Changing a minibinder against a bacterial HAD family hydrolase

Target, a bacterial HAD family hydrolase: MTEATRSLNVYFDVDHTLVYTTKDMSSLRPGAHEAMERIKGAGHSIYVWSAGGQLYSERTVERHGLSEWVDGCFDKHPRVDPTPDVIIDDDWYLVEKYGGYCVSQYKEVDESDRELLEIVEKLAERGDL

Starting binder, 63 residues: MSEEEKEDNRILRQFLQYIEENGIADSAEVIAFAREYFGDNPRLLRRFLKIWRFILLELEEQQ

The site combined an aromatic patch at target W92 and Y93, a loop carrying H77, P78 and R79, and an edge at C102 to Q105, with several aspartates nearby. Binder helix 1 lay against W92 and the edge, while helix 3 covered Y93 and the loop. All structures and outcomes here were computed, and none was measured experimentally.

The starting design was the first reference, the best design so far against which each candidate was compared. Changes always refer to the binder.

R47S+F54V+L57I ranked far worse, and no reliable complex was predicted. Binder F54 had nestled among target W49, K76, H77, P78, L94 and K97, with binder L57 beside it. Valine probably left much of that space empty, although the other changes may have contributed.

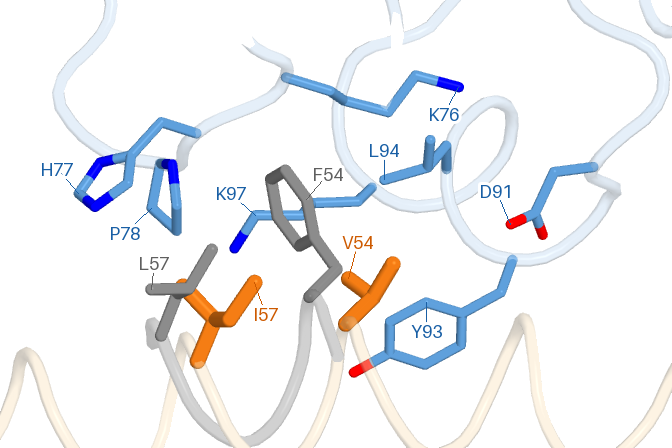
F54V and L57I near target H77, P78 and L94, with old side chains gray, new ones orange and target residues blue. Each close-up shows one of several predicted models, with close polar atoms joined by dashes; the discussion ignores those that don't recur across predictions.

L12F+I51V+E61M ranked worse. The new phenylalanine packed against target W92, but the shorter valine at 51 lost that ring. Methionine at 61 lay against target P78 and R79, giving up the salt bridge to R79. Looser packing at 51 was one plausible cost.

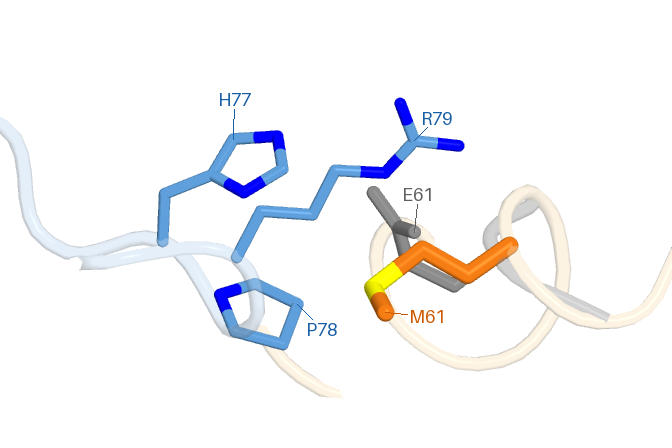
E61M beside target H77, P78 and R79.

With N9H+L12A+I55P, predicted binding was far weaker. The binder could not be placed with confidence. Its N9 had rested on target W92 and its I55 on target Y93. Proline lacks the backbone hydrogen that a helix needs, so it may have distorted helix 3.

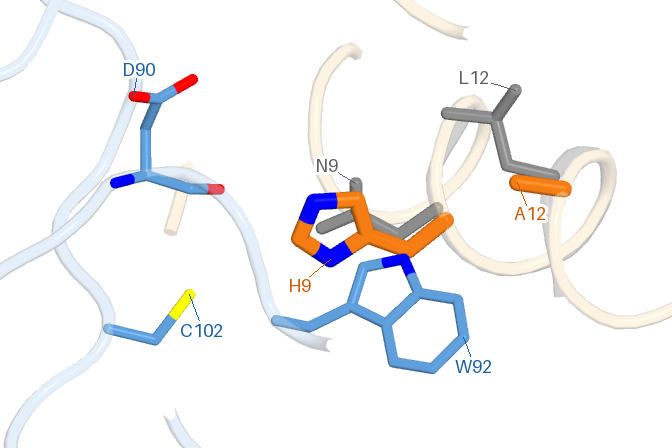
N9H and L12A, laid onto the earlier design's pose, near target D90, W92 and C102.

M1L+R47Y+L57Y also ranked far worse and gave no dependable pose. Binder L57 had fitted against target H77 and P78, while binder R47 only grazed target D90 and Q105. Rigid tyrosine rings may have crowded either spot.

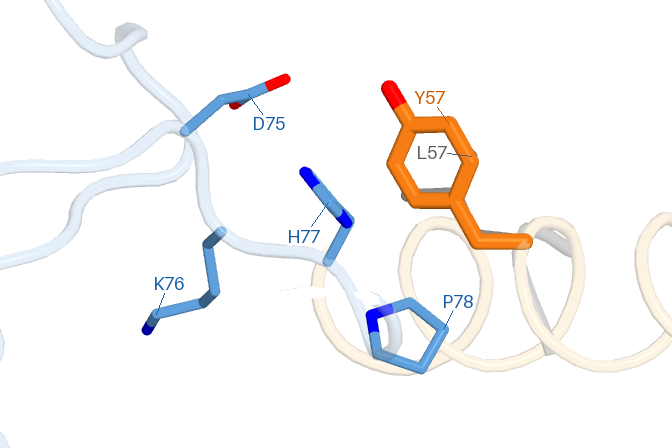
L57Y beside target D75, K76, H77 and P78.

R13M+R53N+F54Y weakened predicted binding. Methionine at 13 stayed on target W92 but lost the salt bridge to E96. Asparagine at 53 lost the bridge to target D75 and the hydrogen bond to the K76 backbone. Tyrosine at 54 exchanged contact with target W49 for a hydrogen bond to Y98. The missing charge pairs plausibly outweighed that new bond.

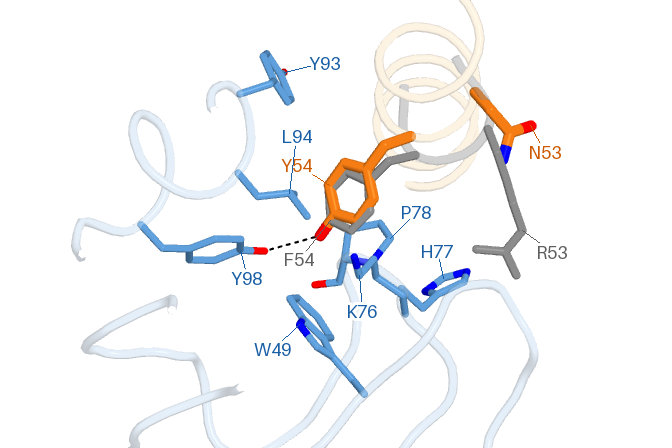
F54Y and R53N with target W49, K76, P78 and Y98.

E5D+E61L ranked far better and became the reference. Leucine at 61 gave up the salt bridge to target R79 but lay across H77, P78 and R79, suggesting that the loop's rings and carbon chains suited a nonpolar partner. The shorter aspartate at 5 kept its hydrogen bond to the target Q105 backbone. Nearby, binder M1 settled onto target C102 and V103, and binder S2 took over its bond to target S104. Either change could have driven the gain.

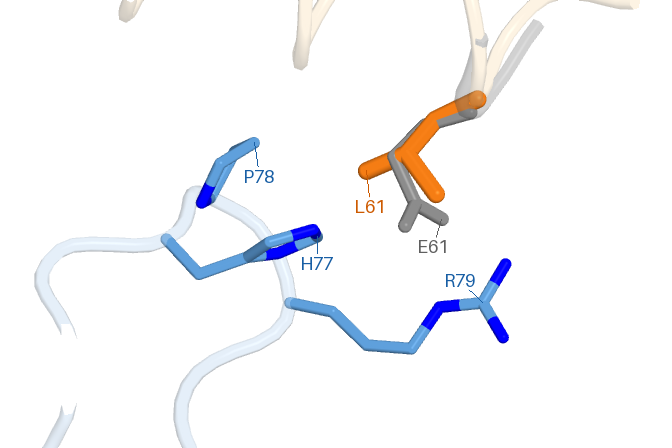
E61L beside target H77, P78 and R79.

M1S+S2R ranked worse than this new reference. The arginine formed salt bridges with target E115 and E118, but the backbone bond to target S104 and methionine's packing on C102 and V103 disappeared. Added charge pairs apparently did not replace that close fit.

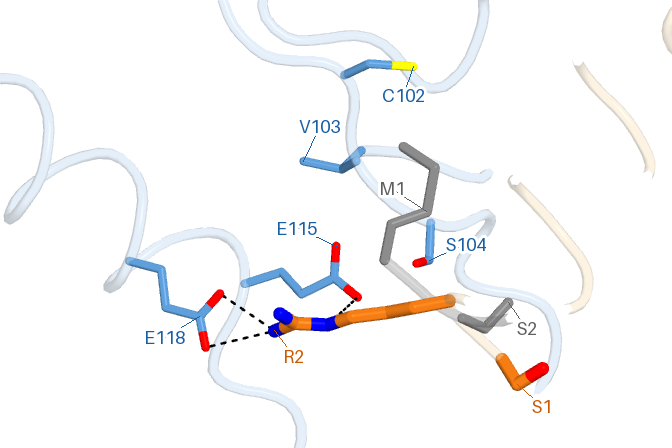
S2R and M1S near target C102, V103, S104, E115 and E118.

I55V+L57M left the ranking about the same and was not kept. Valine still met target Y93, and methionine still met H77 and P78, so both positions seemed to tolerate a modest nonpolar exchange.

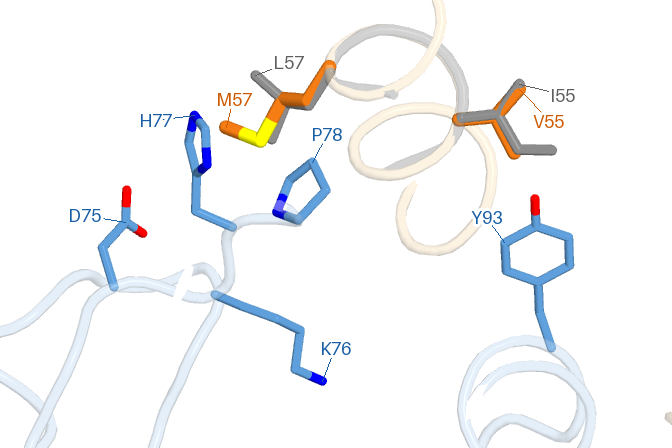
L57M and I55V with target H77, P78 and Y93.

For K50R+I55V, predicted binding was essentially unchanged, and the reference stayed. Binder K50 had only brushed the target's aspartates, whereas arginine formed salt bridges with D90 and D91. Valine again held target Y93. The cost of stripping water from the charges may have offset the new bridges.

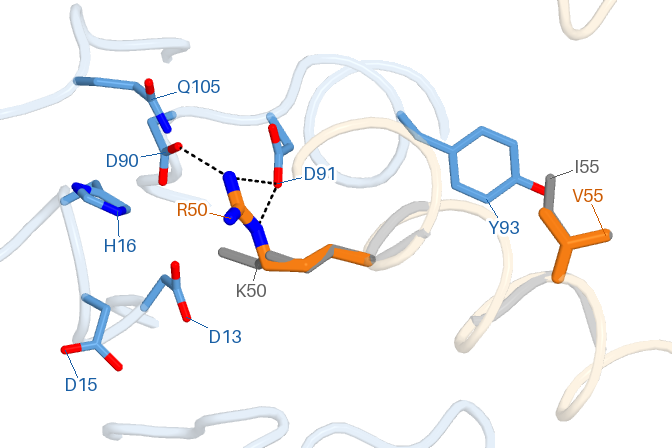
K50R and I55V near target D90, D91 and Y93.

R43S+I55Y ranked worse. Serine removed a positive charge close to target K107, and tyrosine still touched target Y93. However, binder D5 lost its bond to target Q105, binder R47 a bridge to target D90, and binder L61 its contact with target H77. The larger ring at 55 may have shifted the whole binder.

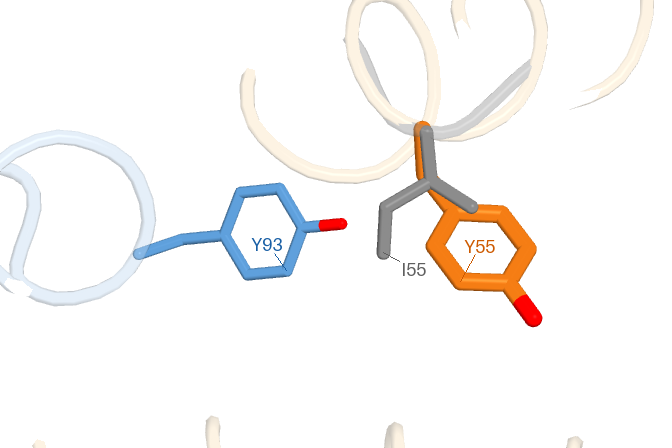
I55Y beside target Y93.

M1Q+S2T+N9D made predicted binding far weaker. The binder's first residues let go of target C102 and V103, and the hydrogen bonds to target S104 and Q105 were lost. Aspartate at 9 still lay on target W92, though its charge may have been unwelcome near the target's acids.

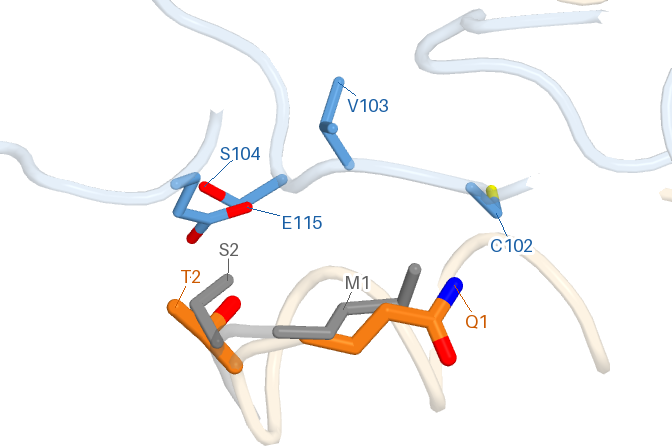
M1Q and S2T near target C102, V103 and S104.

D5Y+I51K+E58W ranked far worse, with no trustworthy placement. Binder I51 had packed against target D91, W92 and Y93, where lysine would probably bury a charge. Binder E58 had made a hydrogen bond to target Y93 and a salt bridge to K97, a pairing tryptophan could not reproduce. Tyrosine also added bulk at 5, so the loss had several possible causes.

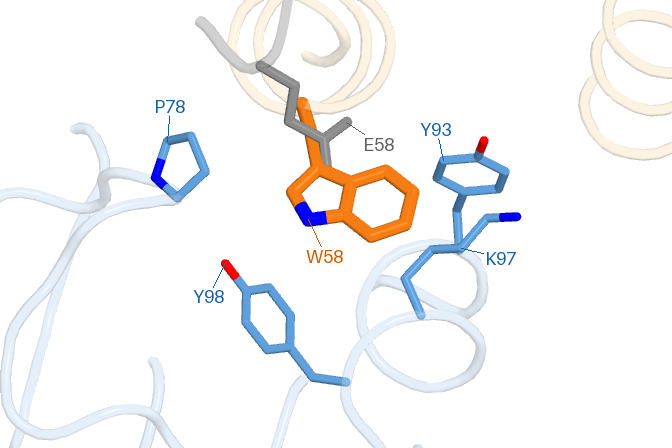
E58W among target P78, Y93, K97 and Y98.

With L12T+Y37E+I55V, predicted binding was far stronger, and this candidate became the reference. Threonine at 12 made a hydrogen bond to target W92, which leucine had hardly reached. Binder K50 now bridged to target D13 and D89, despite nearing the positive K76, while binder R47 lost its bridge to target D90. Position 37 had no lasting target contact before or after. Valine stayed on target Y93 and had appeared in neutral candidates, so L12T or an indirect effect of Y37E seemed the likelier cause.

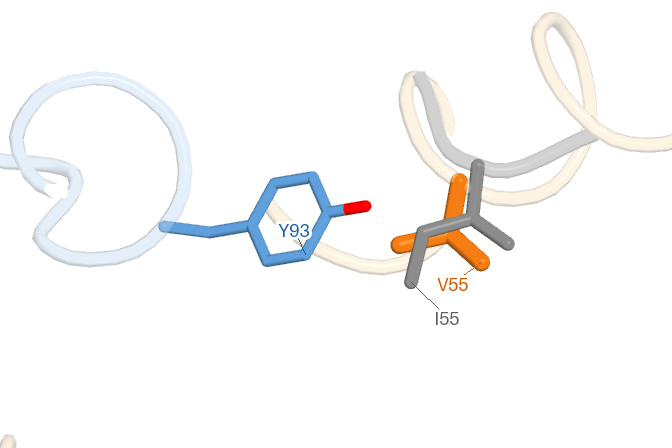
I55V beside target Y93.

D5Q+R13I ranked far worse. Glutamine bonded to the backbone of target D90, V103 and Q105, but binder M1 slipped off target V103 and binder S2 lost its bond to target S104. Isoleucine at 13 kept target W92 while losing the bridge to E96, and binder L16 left W92. Extra hydrogen bonds apparently could not make up for these losses.

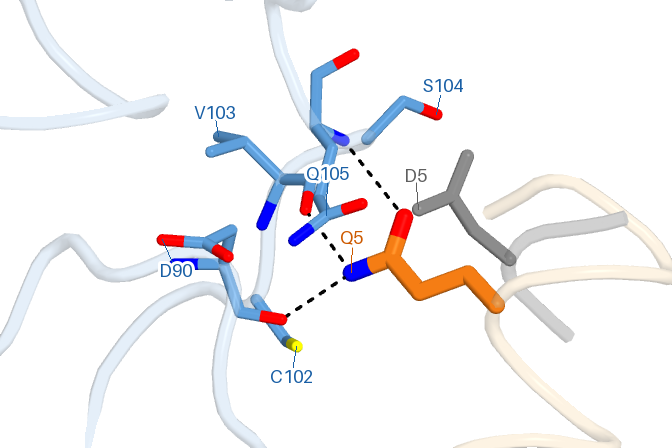
D5Q near target D90, V103, S104 and Q105.

Predicted binding was far weaker for R13F+R53M as well, and no convincing complex emerged. The arginines had paired with target E96 and D75, respectively. Neutral replacements could form neither bridge, which again suggested that at least one mattered.

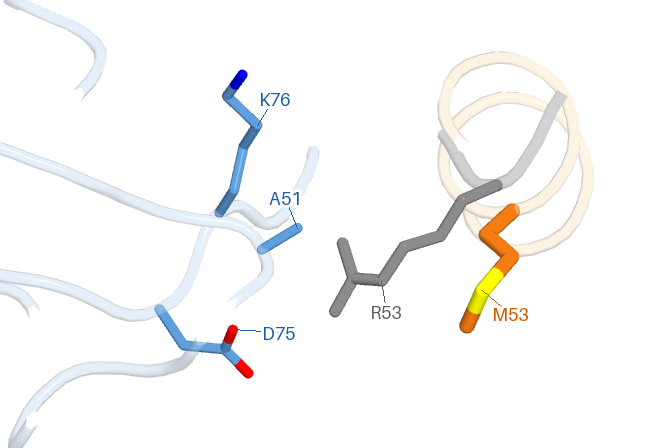
R53M beside target A51, D75 and K76.

T12V+R47H+R53W ranked far worse. Valine, shaped like threonine but lacking its hydroxyl, lost the bond to target W92. Histidine lost the bond that binder R47 had made to the target D90 backbone. Tryptophan kept contact with target A51 but not the polar links to D75 and K76. Each change removed a polar interaction, so the cost may have been shared.

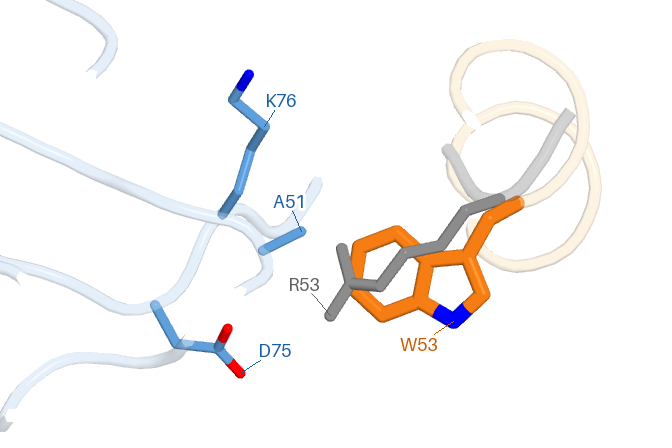
R53W beside target A51, D75 and K76.

E4Q+K50Q ranked about level with the reference and was not carried forward. Binder position 4 lost its salt bridge to target K107, and position 50 its bridges to target D13, D89 and D90. These seemed to add little overall, perhaps partly because glutamine also relieved repulsion from target K76.

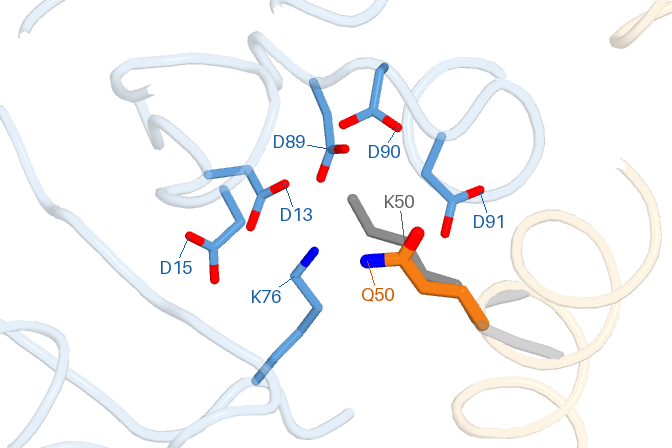
K50Q near target D13, K76, D89 and D90.

R47K+K50Q likewise made little difference, leaving the reference in place. Lysine at 47 lost contact with target Q105 but preserved the bond to the D90 backbone. Glutamine at 50 made no stable contact, further evidence that the bridges there were dispensable.

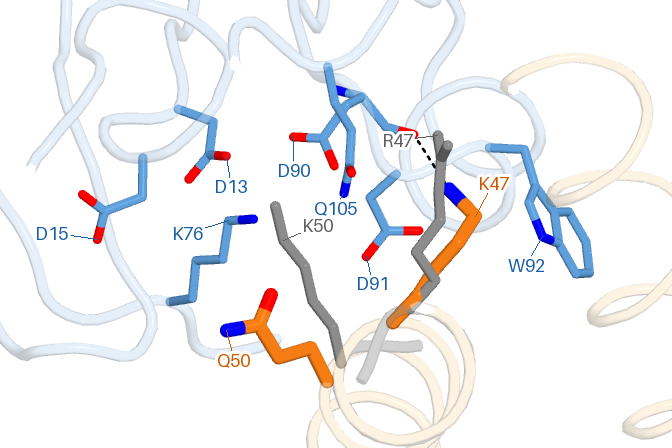
K50Q and R47K near target D13, D90, D91 and Q105.

I51H+R53K ranked far worse, and the binder's position became uncertain. Histidine put a polar ring where isoleucine had fitted against target W92 and Y93. Lysine kept the charge at 53 but may have been unable to engage target D75 and the K76 backbone together, as arginine had. The two effects could not be separated.

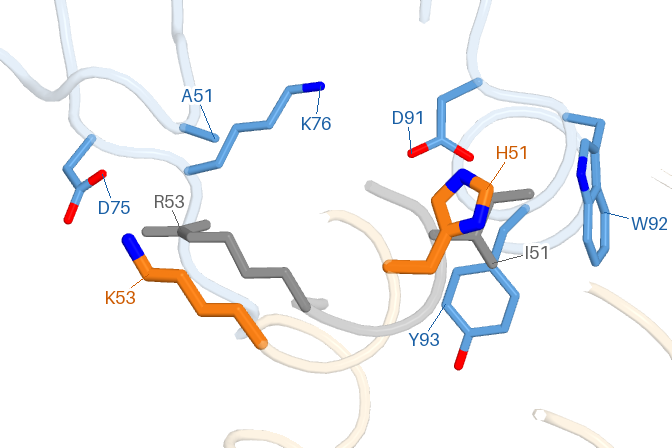
I51H and R53K with target D75, K76, W92 and Y93.

The best design overall carried E5D+L12T+Y37E+I55V+E61L. It ranked far better than the start and had a confidently predicted interface.

Final binder: MSEEDKEDNRITRQFLQYIEENGIADSAEVIAFAREEFGDNPRLLRRFLKIWRFVLLELELQQ

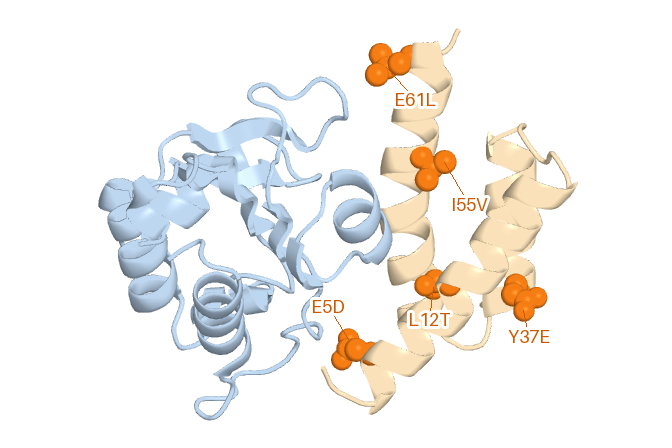
The whole final complex, with the target pale blue, the binder pale orange and side chains that differ from the start as orange spheres.

Because changes came in groups, preferences at single positions remained inferences. The predictions favored a nonpolar face on binder helix 3: I51 against target W92 and Y93, F54 in the pocket beside target P78 and L94, valine or isoleucine at 55, leucine or methionine at 57, and L61 across the target's H77 to R79 loop. Around it they favored binder R13, R53 and E58, paired with target E96, D75 and K97, respectively, a small hydroxyl at 12 for target W92, and arginine or lysine at 47. Along the target's C102 to Q105 edge, they favored binder M1, S2 and a short D5.

The predictions disfavored candidates that shrank F54, put a polar or charged residue at 51, placed proline or a large ring at 55, or replaced the arginines at 13 and 53. Extra salt bridges from binder positions 2 and 50 brought no evident gain in predicted binding.